# A nanobody against a Cycloclasticus sulfurtransferase

The site on this sulfurtransferase, from an unclassified Cycloclasticus, poses a mixed chemical problem. Much of it is loop, with charged side chains lying among hydrophobic ones, so a binder must replace the water around polar groups while fitting the greasy patches between them. All structures and outcomes here are computed predictions, and none comes from an experiment.

Target sequence: MNGRLTEWIKLDYKTDSGIQEVKKSKLIPRLSEEKLARMLSVFAAIKDEQKILVDIRAEQEYIGKESQIEVYGHIPSAINIPWTKNLTAGFKKFRPANELKTLYADLDPAKEITVYCNRGTEIGVSYVVLRTLRSKVRSYDGSWFEWSLNKELPIVNESK

Starting nanobody: QVQLVESGGGLVQPGGSLRLSCAASGFTSGIDAMGWYRQAPGKQRELVARFRLNSYKYYADSVKGRFTISGDNAKNTVYLQMNSLKPEDTAVYYCNAIVWVPVSNDGGDNYWGQGTQVTVSS

Folding the sequences together gives this model.
Amino acid sequence: MNGRLTEWIKLDYKTDSGIQEVKKSKLIPRLSEEKLARMLSVFAAIKDEQKILVDIRAEQEYIGKESQIEVYGHIPSAINIPWTKNLTAGFKKFRPANELKTLYADLDPAKEITVYCNRGTEIGVSYVVLRTLRSKVRSYDGSWFEWSLNKELPIVNESK
Amino acid sequence: QVQLVESGGGLVQPGGSLRLSCAASGFTSGIDAMGWYRQAPGKQRELVARFRLNSYKYYADSVKGRFTISGDNAKNTVYLQMNSLKPEDTAVYYCNAIVWVPVSNDGGDNYWGQGTQVTVSS
Repeated sequence: MNGRLTEWIKLDYKTDSGIQEVKKSKLIPRLSEEKLARMLSVFAAIKDEQKILVDIRAEQEYIGKESQIEVYGHIPSAINIPWTKNLTAGFKKFRPANELKTLYADLDPAKEITVYCNRGTEIGVSYVVLRTLRSKVRSYDGSWFEWSLNKELPIVNESK
Repeated sequence: QVQLVESGGGLVQPGGSLRLSCAASGFTSGIDAMGWYRQAPGKQRELVARFRLNSYKYYADSVKGRFTISGDNAKNTVYLQMNSLKPEDTAVYYCNAIVWVPVSNDGGDNYWGQGTQVTVSS
């Protein structure tokens, strides 16, 4: 493992990035040891051939054309399967099991999947579906928001 | 200097095969994905196949079962084996590489080759 990558992460978490006039209070995001370890495990997953990162945001956010977080792109190695693709038109109910199997058919069932979204609040649909199809499923609750707070972490923006 | 060099295009009869190659050089950042796009006359460029760092492979529906993407990490090269070619596959095929950048970087992270012509005609 490249020691400079670990140094990257530690340095970014120390830095106050707030610029707002009301930021006189301490608005620096604080990561617990548990959150840091989870973020580092996602970082390690980027190059792990036995692990797949799945960005469940809309395609326009994944490719870097839109952003709710003002940082554009996605986590390296991540593929995009929007959470809404698990649902019927109008997002009223889950698609039939055969359609869900097809949606994920290209993902090696032996590999571990970690899903993420913008802020961790929209993970549930994709997580539940994936758990019905395979045993190795995790979530990255910090998601794109936490990742993008760290200016030295790697990203990919396909639209640049 | 970053370069993507395509090869393997040409003229082929319907039902024939071609193998495209794309060699990447000069990259100082990690390459996240390499793939192939194509652009037929009068049409927009479309993604054909992509090979990601974790070995995930994507194929457009129009080429599934006929095209196979593969990579050789030792050579920083990606290949597209194109079988059962149809006139509709006629296009300029572009190699594409996507690289890592830091969150702080607003630079380009998407590189393209010059393209190689594939023509499927009798």

Residues are numbered sequentially along each chain, not by an antibody scheme. Each variant is compared with the parent sequence, the best design up to that point.

## CDR1 and CDR2

The binder's Gly30 has no steady contact with the target. What would you expect from asparagine in place of Gly30?

Expect stronger predicted binding, so this becomes the parent sequence. Asn30 makes no steady contact either. The binder's Arg52 gains packing on target Ser77 and its Val103 on Ile155, while its Tyr56 and Trp100 lose some. These shifts do not clearly explain the gain.

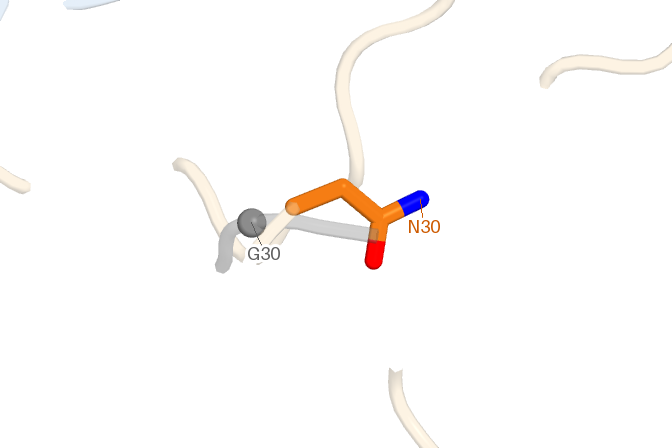
Asparagine in place of Gly30, with no target residue near enough to draw; close-ups show old side chains in gray, new ones in orange and target residues in blue. In every panel, a dashed line is a polar contact in that particular model; some don't hold up in repeat predictions, and the text doesn't count them.

The binder's Arg50 forms a salt bridge with target Glu158, and its Tyr56 rests on Ile79 and Leu107. Is a variant with methionine in place of Arg50 and phenylalanine in place of Tyr56 worse than the parent?

Yes, it is predicted to be far worse, with no reliable pose. Methionine cannot pair with glutamate, a plausible cause, but the missing tyrosine hydroxyl may also matter.

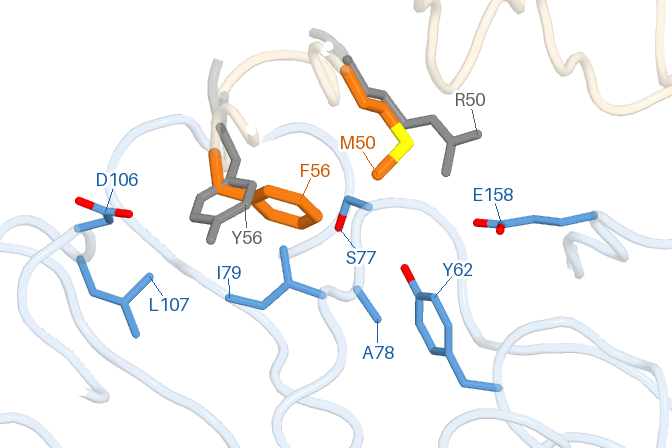
Met50 and Phe56 laid onto the earlier pose, near target Ile79, Leu107 and Glu158.

## The CDR3 loop and the CDR2 edge

The binder's Pro102 lies against target Glu152. Does isoleucine in place of Pro102 strengthen the hold?

No, predicted binding gets weaker. Ile102 only grazes target Glu152, Leu153 and Pro154, and the binder's Val103 loses its packing on Ser148 and Asn150. A bulkier, branched residue may seat the loop less well.

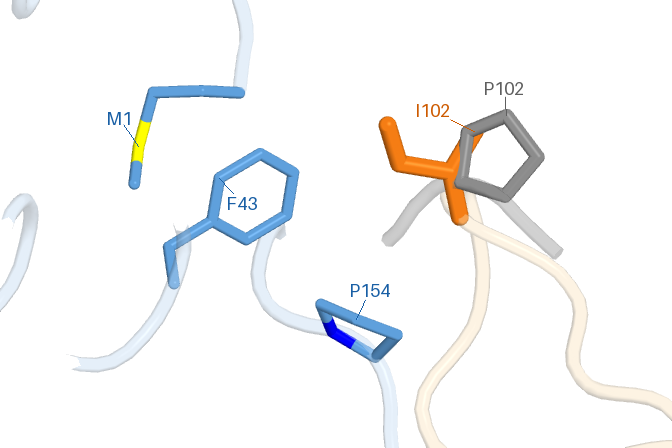
Isoleucine in place of Pro102, with the old binder laid onto the new pose, near target Phe43 and Pro154.

The binder's Ser55 brushes target Glu49, and its Asn105 has no steady partner. Can I order glycine in place of Ser55 and threonine in place of Asn105 without losing binding?

Yes, predicted binding holds steady, though the parent stays. Neither new residue makes a lasting contact, which suggests that these side chains contribute little.

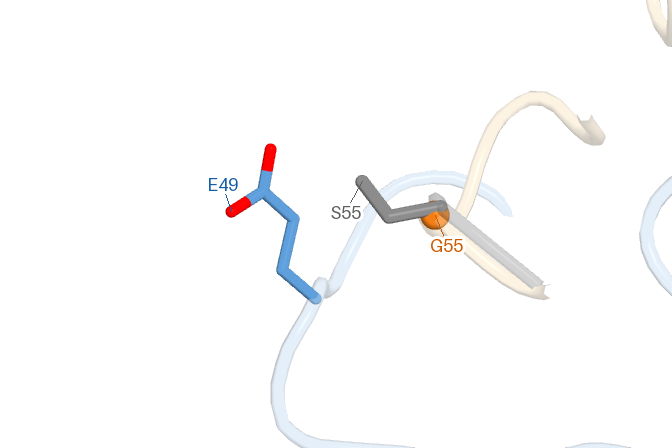
Glycine in place of Ser55, near target Glu49.

The binder's Leu53 touches target Lys47, and its Asn110 hydrogen-bonds to the Glu158 backbone. I need to at least match the parent: does phenylalanine in place of Leu53, with glutamine in place of Asn110, clear that bar?

Yes, it matches the parent in the prediction, without replacing it. Gln110 keeps the hydrogen bond and also packs on Glu158, while Phe53 just skims target Ile46. Gains and losses elsewhere may cancel.

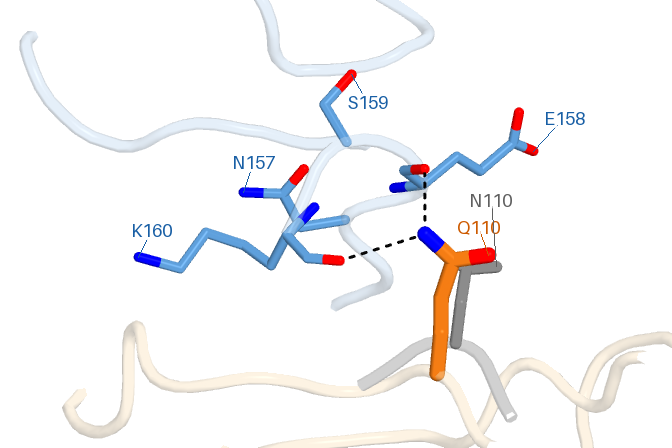
Glutamine in place of Asn110, beside target Asn157 and Glu158.

The binder's Pro102 contacts target Glu152, and its Ser104 packs on Lys151 and hydrogen-bonds to its backbone. What would you expect from aspartate in place of Pro102 and arginine in place of Ser104?

Expect weaker predicted binding. The pose shifts, and Arg104 bonds to the target backbone at Trp147, Ser148, Asn150 and Leu153, but the binder's Val101 loses its backbone bond with Ile155. Asp102 hardly reaches Glu152, whose charge may repel it. Either mutation could be responsible.

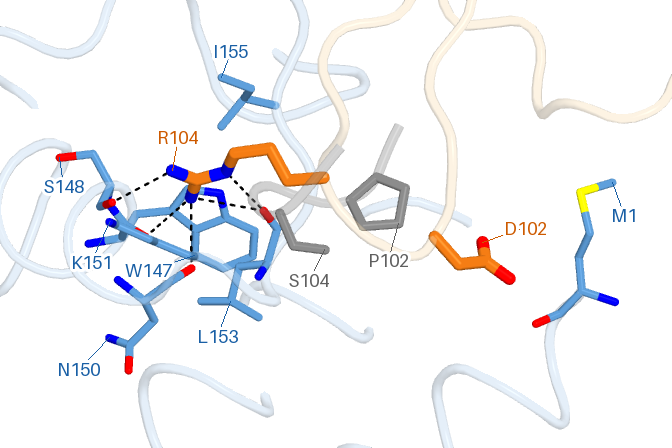
Asp102 and Arg104, with the old binder laid onto the new pose, near target Trp147, Ser148 and Lys151.

## Along the target's C-terminal stretch

The binder's Asp32 packs on target Pro76 and Val156 and hydrogen-bonds to the Ser77 backbone, while its Ile98 meets Glu158. Is a variant with asparagine in place of Asp32 and phenylalanine in place of Ile98 worse?

Yes, it is modelled as far worse, in a different pose. Phe98 lies along target Val156, Asn157 and Glu158, and Asn32 has no steady contact. The ring may displace the binder, or the lost charge may loosen an anchor.

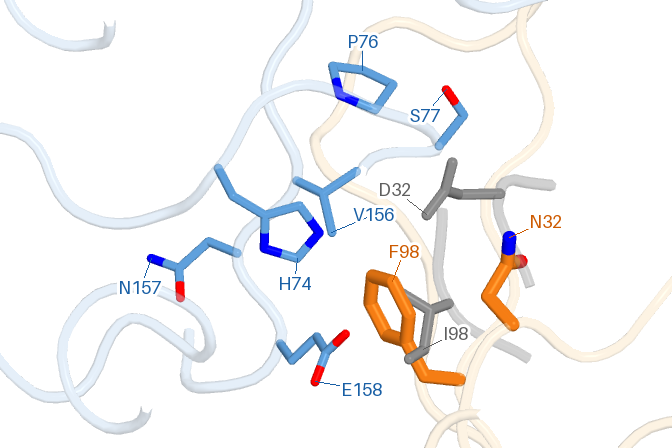
Asn32 and Phe98 near target Pro76, Ser77, Val156 and Glu158.

The binder's Asn54 hydrogen-bonds to the target's Lys51 backbone. Its Val103 nestles among target Val71, Ser148, Asn150, Lys151, Leu153 and Ile155, pairing backbones with Lys151 and Leu153. Does serine in place of Asn54, with arginine in place of Val103, strengthen the hold?

No, predicted binding is much weaker. Both positions lose steady contact, and the binder's Val101 bond to target Ile155 goes too. Arginine is probably too long and charged for valine's niche, although Ser54 may share the blame.

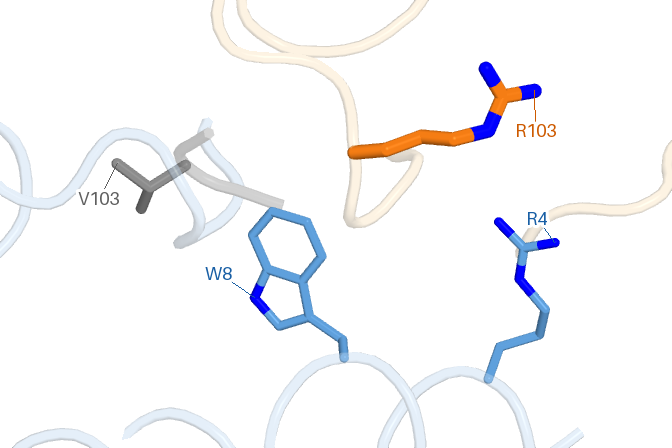
Arginine in place of Val103, with the old binder laid onto the new pose, near target Arg4 and Trp8.

The binder's Pro102 sits on target Glu152, and its Asp106 makes a salt bridge and a backbone hydrogen bond with Lys160. Can I safely order alanine in place of Pro102 and glycine in place of Asp106?

Yes, computed binding stays about level, and the parent is kept. Ala102 still packs on Glu152, so a compact residue seems sufficient there. Gly106 makes only glancing contacts, but the binder's Asn105 backbone now bonds to Lys160, perhaps compensating.

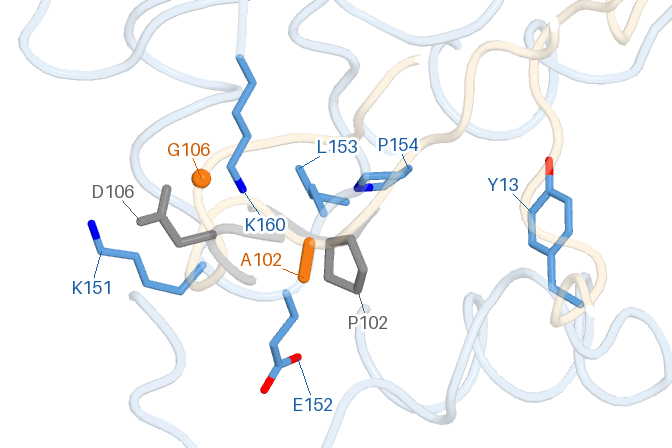
Ala102 and Gly106 near target Glu152 and Lys160.

## CDR2 and its CDR1 neighbor

The binder's Leu53 leans on target Lys47, and its Ser55 is only just in reach of Glu49. Does isoleucine in place of Leu53, with glycine in place of Ser55, at least equal the parent?

Yes, it is predicted to surpass it, and both mutations carry forward. Ile53 packs on target Ile46 as well as Lys47, while Gly55 has no steady contact. Better hydrophobic fit is a reasonable guess, but neither mutation is tried alone.

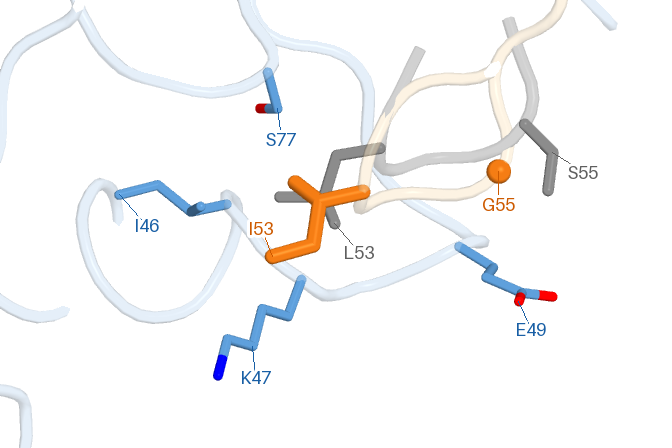
Ile53 and Gly55 near target Ile46, Lys47 and Glu49.

The binder's Asp32 holds target Pro76, Ser77 and Val156. Its Arg52 hydrogen-bonds to Tyr62, touches Ser77 and forms a salt bridge with Glu158. What would you expect from phenylalanine in place of Asp32 and serine in place of Arg52?

Expect much weaker predicted binding, with no dependable pose. Phenylalanine cannot make aspartate's side-chain hydrogen bond, and serine lacks arginine's reach and charge. Either loss might suffice.

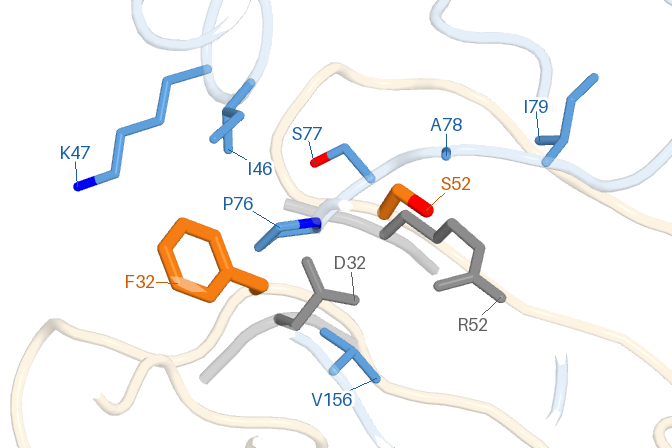
Phe32 and Ser52, with target Pro76, Ser77 and Val156.

## CDR3 and position 30 of CDR1

The binder's Val101 forms a backbone hydrogen bond with target Ile155. Is a variant with glycine in place of Val101 worse?

No, it is predicted to be better and becomes the parent. The bond survives, as it needs no side chain. The binder's Ile98 gains target Val156 and its Trp100 gains Tyr13, though its Ile53 loses Ile46 and Lys47. Glycine's flexibility may let the loop settle more comfortably.

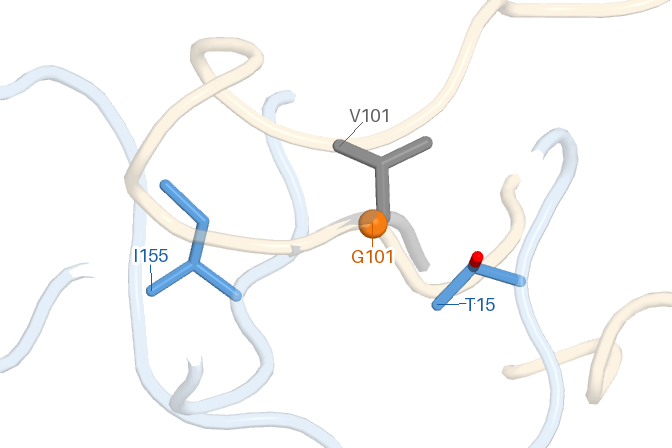
Glycine in place of Val101, near target Thr15 and Ile155.

The binder's Asn30 now hydrogen-bonds to the target's Lys14 backbone, and its Ser104 still grips Lys151. Does tyrosine in place of Asn30, with lysine in place of Ser104, strengthen the hold?

Yes, predicted binding strengthens, and both mutations join the parent. Tyr30 packs on and hydrogen-bonds to target Lys47. Lys104 keeps the backbone pairing with Lys151 and adds a salt bridge to Glu152. Both look useful, and their shares cannot be separated.

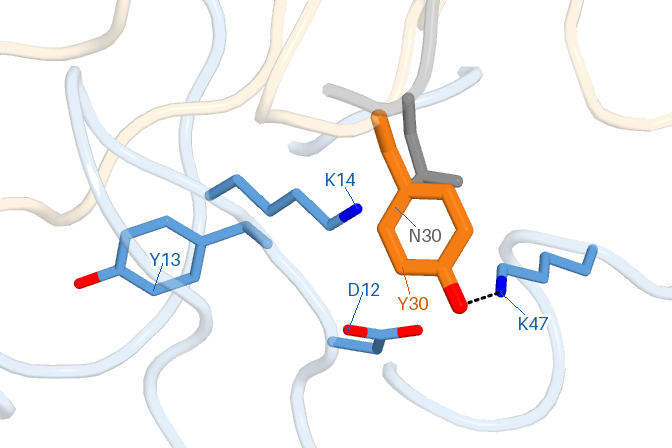
Tyrosine in place of Asn30, near target Lys14 and Lys47.

Given that the binder's Tyr30 both packs on and bonds to target Lys47, can I order phenylalanine in place of Tyr30 without losing binding?

Yes, predicted binding is about unchanged, and the parent keeps tyrosine. Phe30 retains the packing without the hydrogen bond, suggesting that the hydroxyl is dispensable.

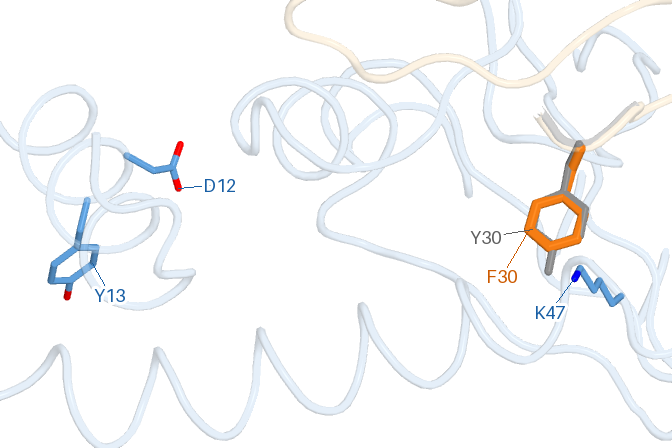
Phenylalanine in place of Tyr30, near target Tyr13 and Lys47.

The binder's Gly108 lightly touches target Ile155, Asn157 and Lys160. Does glutamine in place of Gly108 keep up with the parent?

No, it falls far short in the prediction. Gln108 finds no steady partner, the pose shifts, and the binder's Asp32, Arg52 and Ile53 all lose packing. The loop may need glycine's small size or unusual backbone angles here.

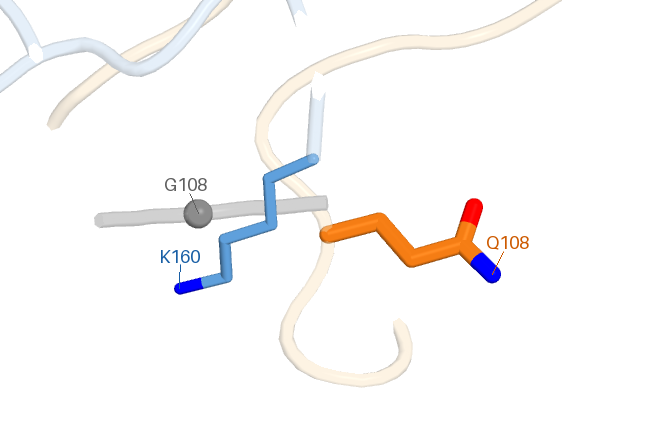
Glutamine in place of Gly108, near target Lys160.

The binder's Tyr30 holds target Lys47, and its Val103 packs on Ser148, Asn150, Lys151 and Ile155 while pairing backbones with Lys151 and Leu153. What would you expect from asparagine in place of Tyr30 and glycine in place of Val103?

Expect far weaker predicted binding. Asn30 has no steady contact, and Gly103 keeps the backbone bonds but none of the packing. Earlier parents carried Asn30, which points toward the emptied valine niche, though this variant cannot isolate it.

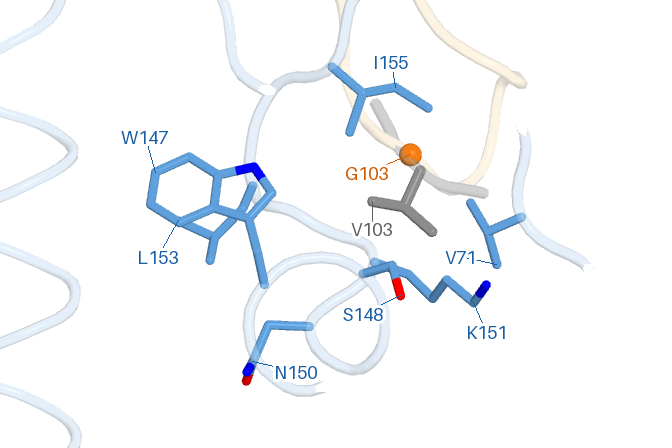
Glycine in place of Val103, among target Ser148, Asn150, Lys151 and Ile155.

## What this target wants

The best design carries Tyr30, Ile53, Gly55, Gly101 and Lys104. It is predicted to bind far better than the starting nanobody, with a confidently modelled interface.

Final sequence: QVQLVESGGGLVQPGGSLRLSCAASGFTSYIDAMGWYRQAPGKQRELVARFRINGYKYYADSVKGRFTISGDNAKNTVYLQMNSLKPEDTAVYYCNAIVWGPVKNDGGDNYWGQGTQVTVSS

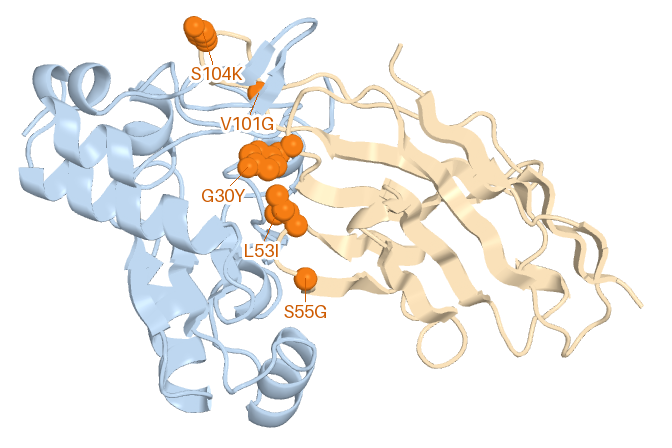
The whole final complex, with the target in pale blue, the binder in pale orange and side chains that differ from the start as orange spheres.

The predictions favor a CDR3 that pairs its backbone with target Lys151, Leu153 and Ile155. On the binder, that goes with glycine at 101, compact proline or alanine at 102, valine filling the niche at 103, and glycine at 108. Lysine at 104 suits target Glu152, and Trp100, never varied, covers the patch around Phe43, Ile46, Pro76 and Pro154.

They also favor keeping the binder's Arg50 and Arg52 against target Glu158 and its Asp32 against the Ser77 backbone, although each is changed only alongside another mutation. An aromatic ring at binder position 30 and an aliphatic residue at 53 suit target Lys47, while 55, 105 and 106 appear more tolerant.

The changes to avoid, on these predictions, are removing those charged anchors, adding bulk at 102 or 108, and either overfilling or emptying the niche at 103.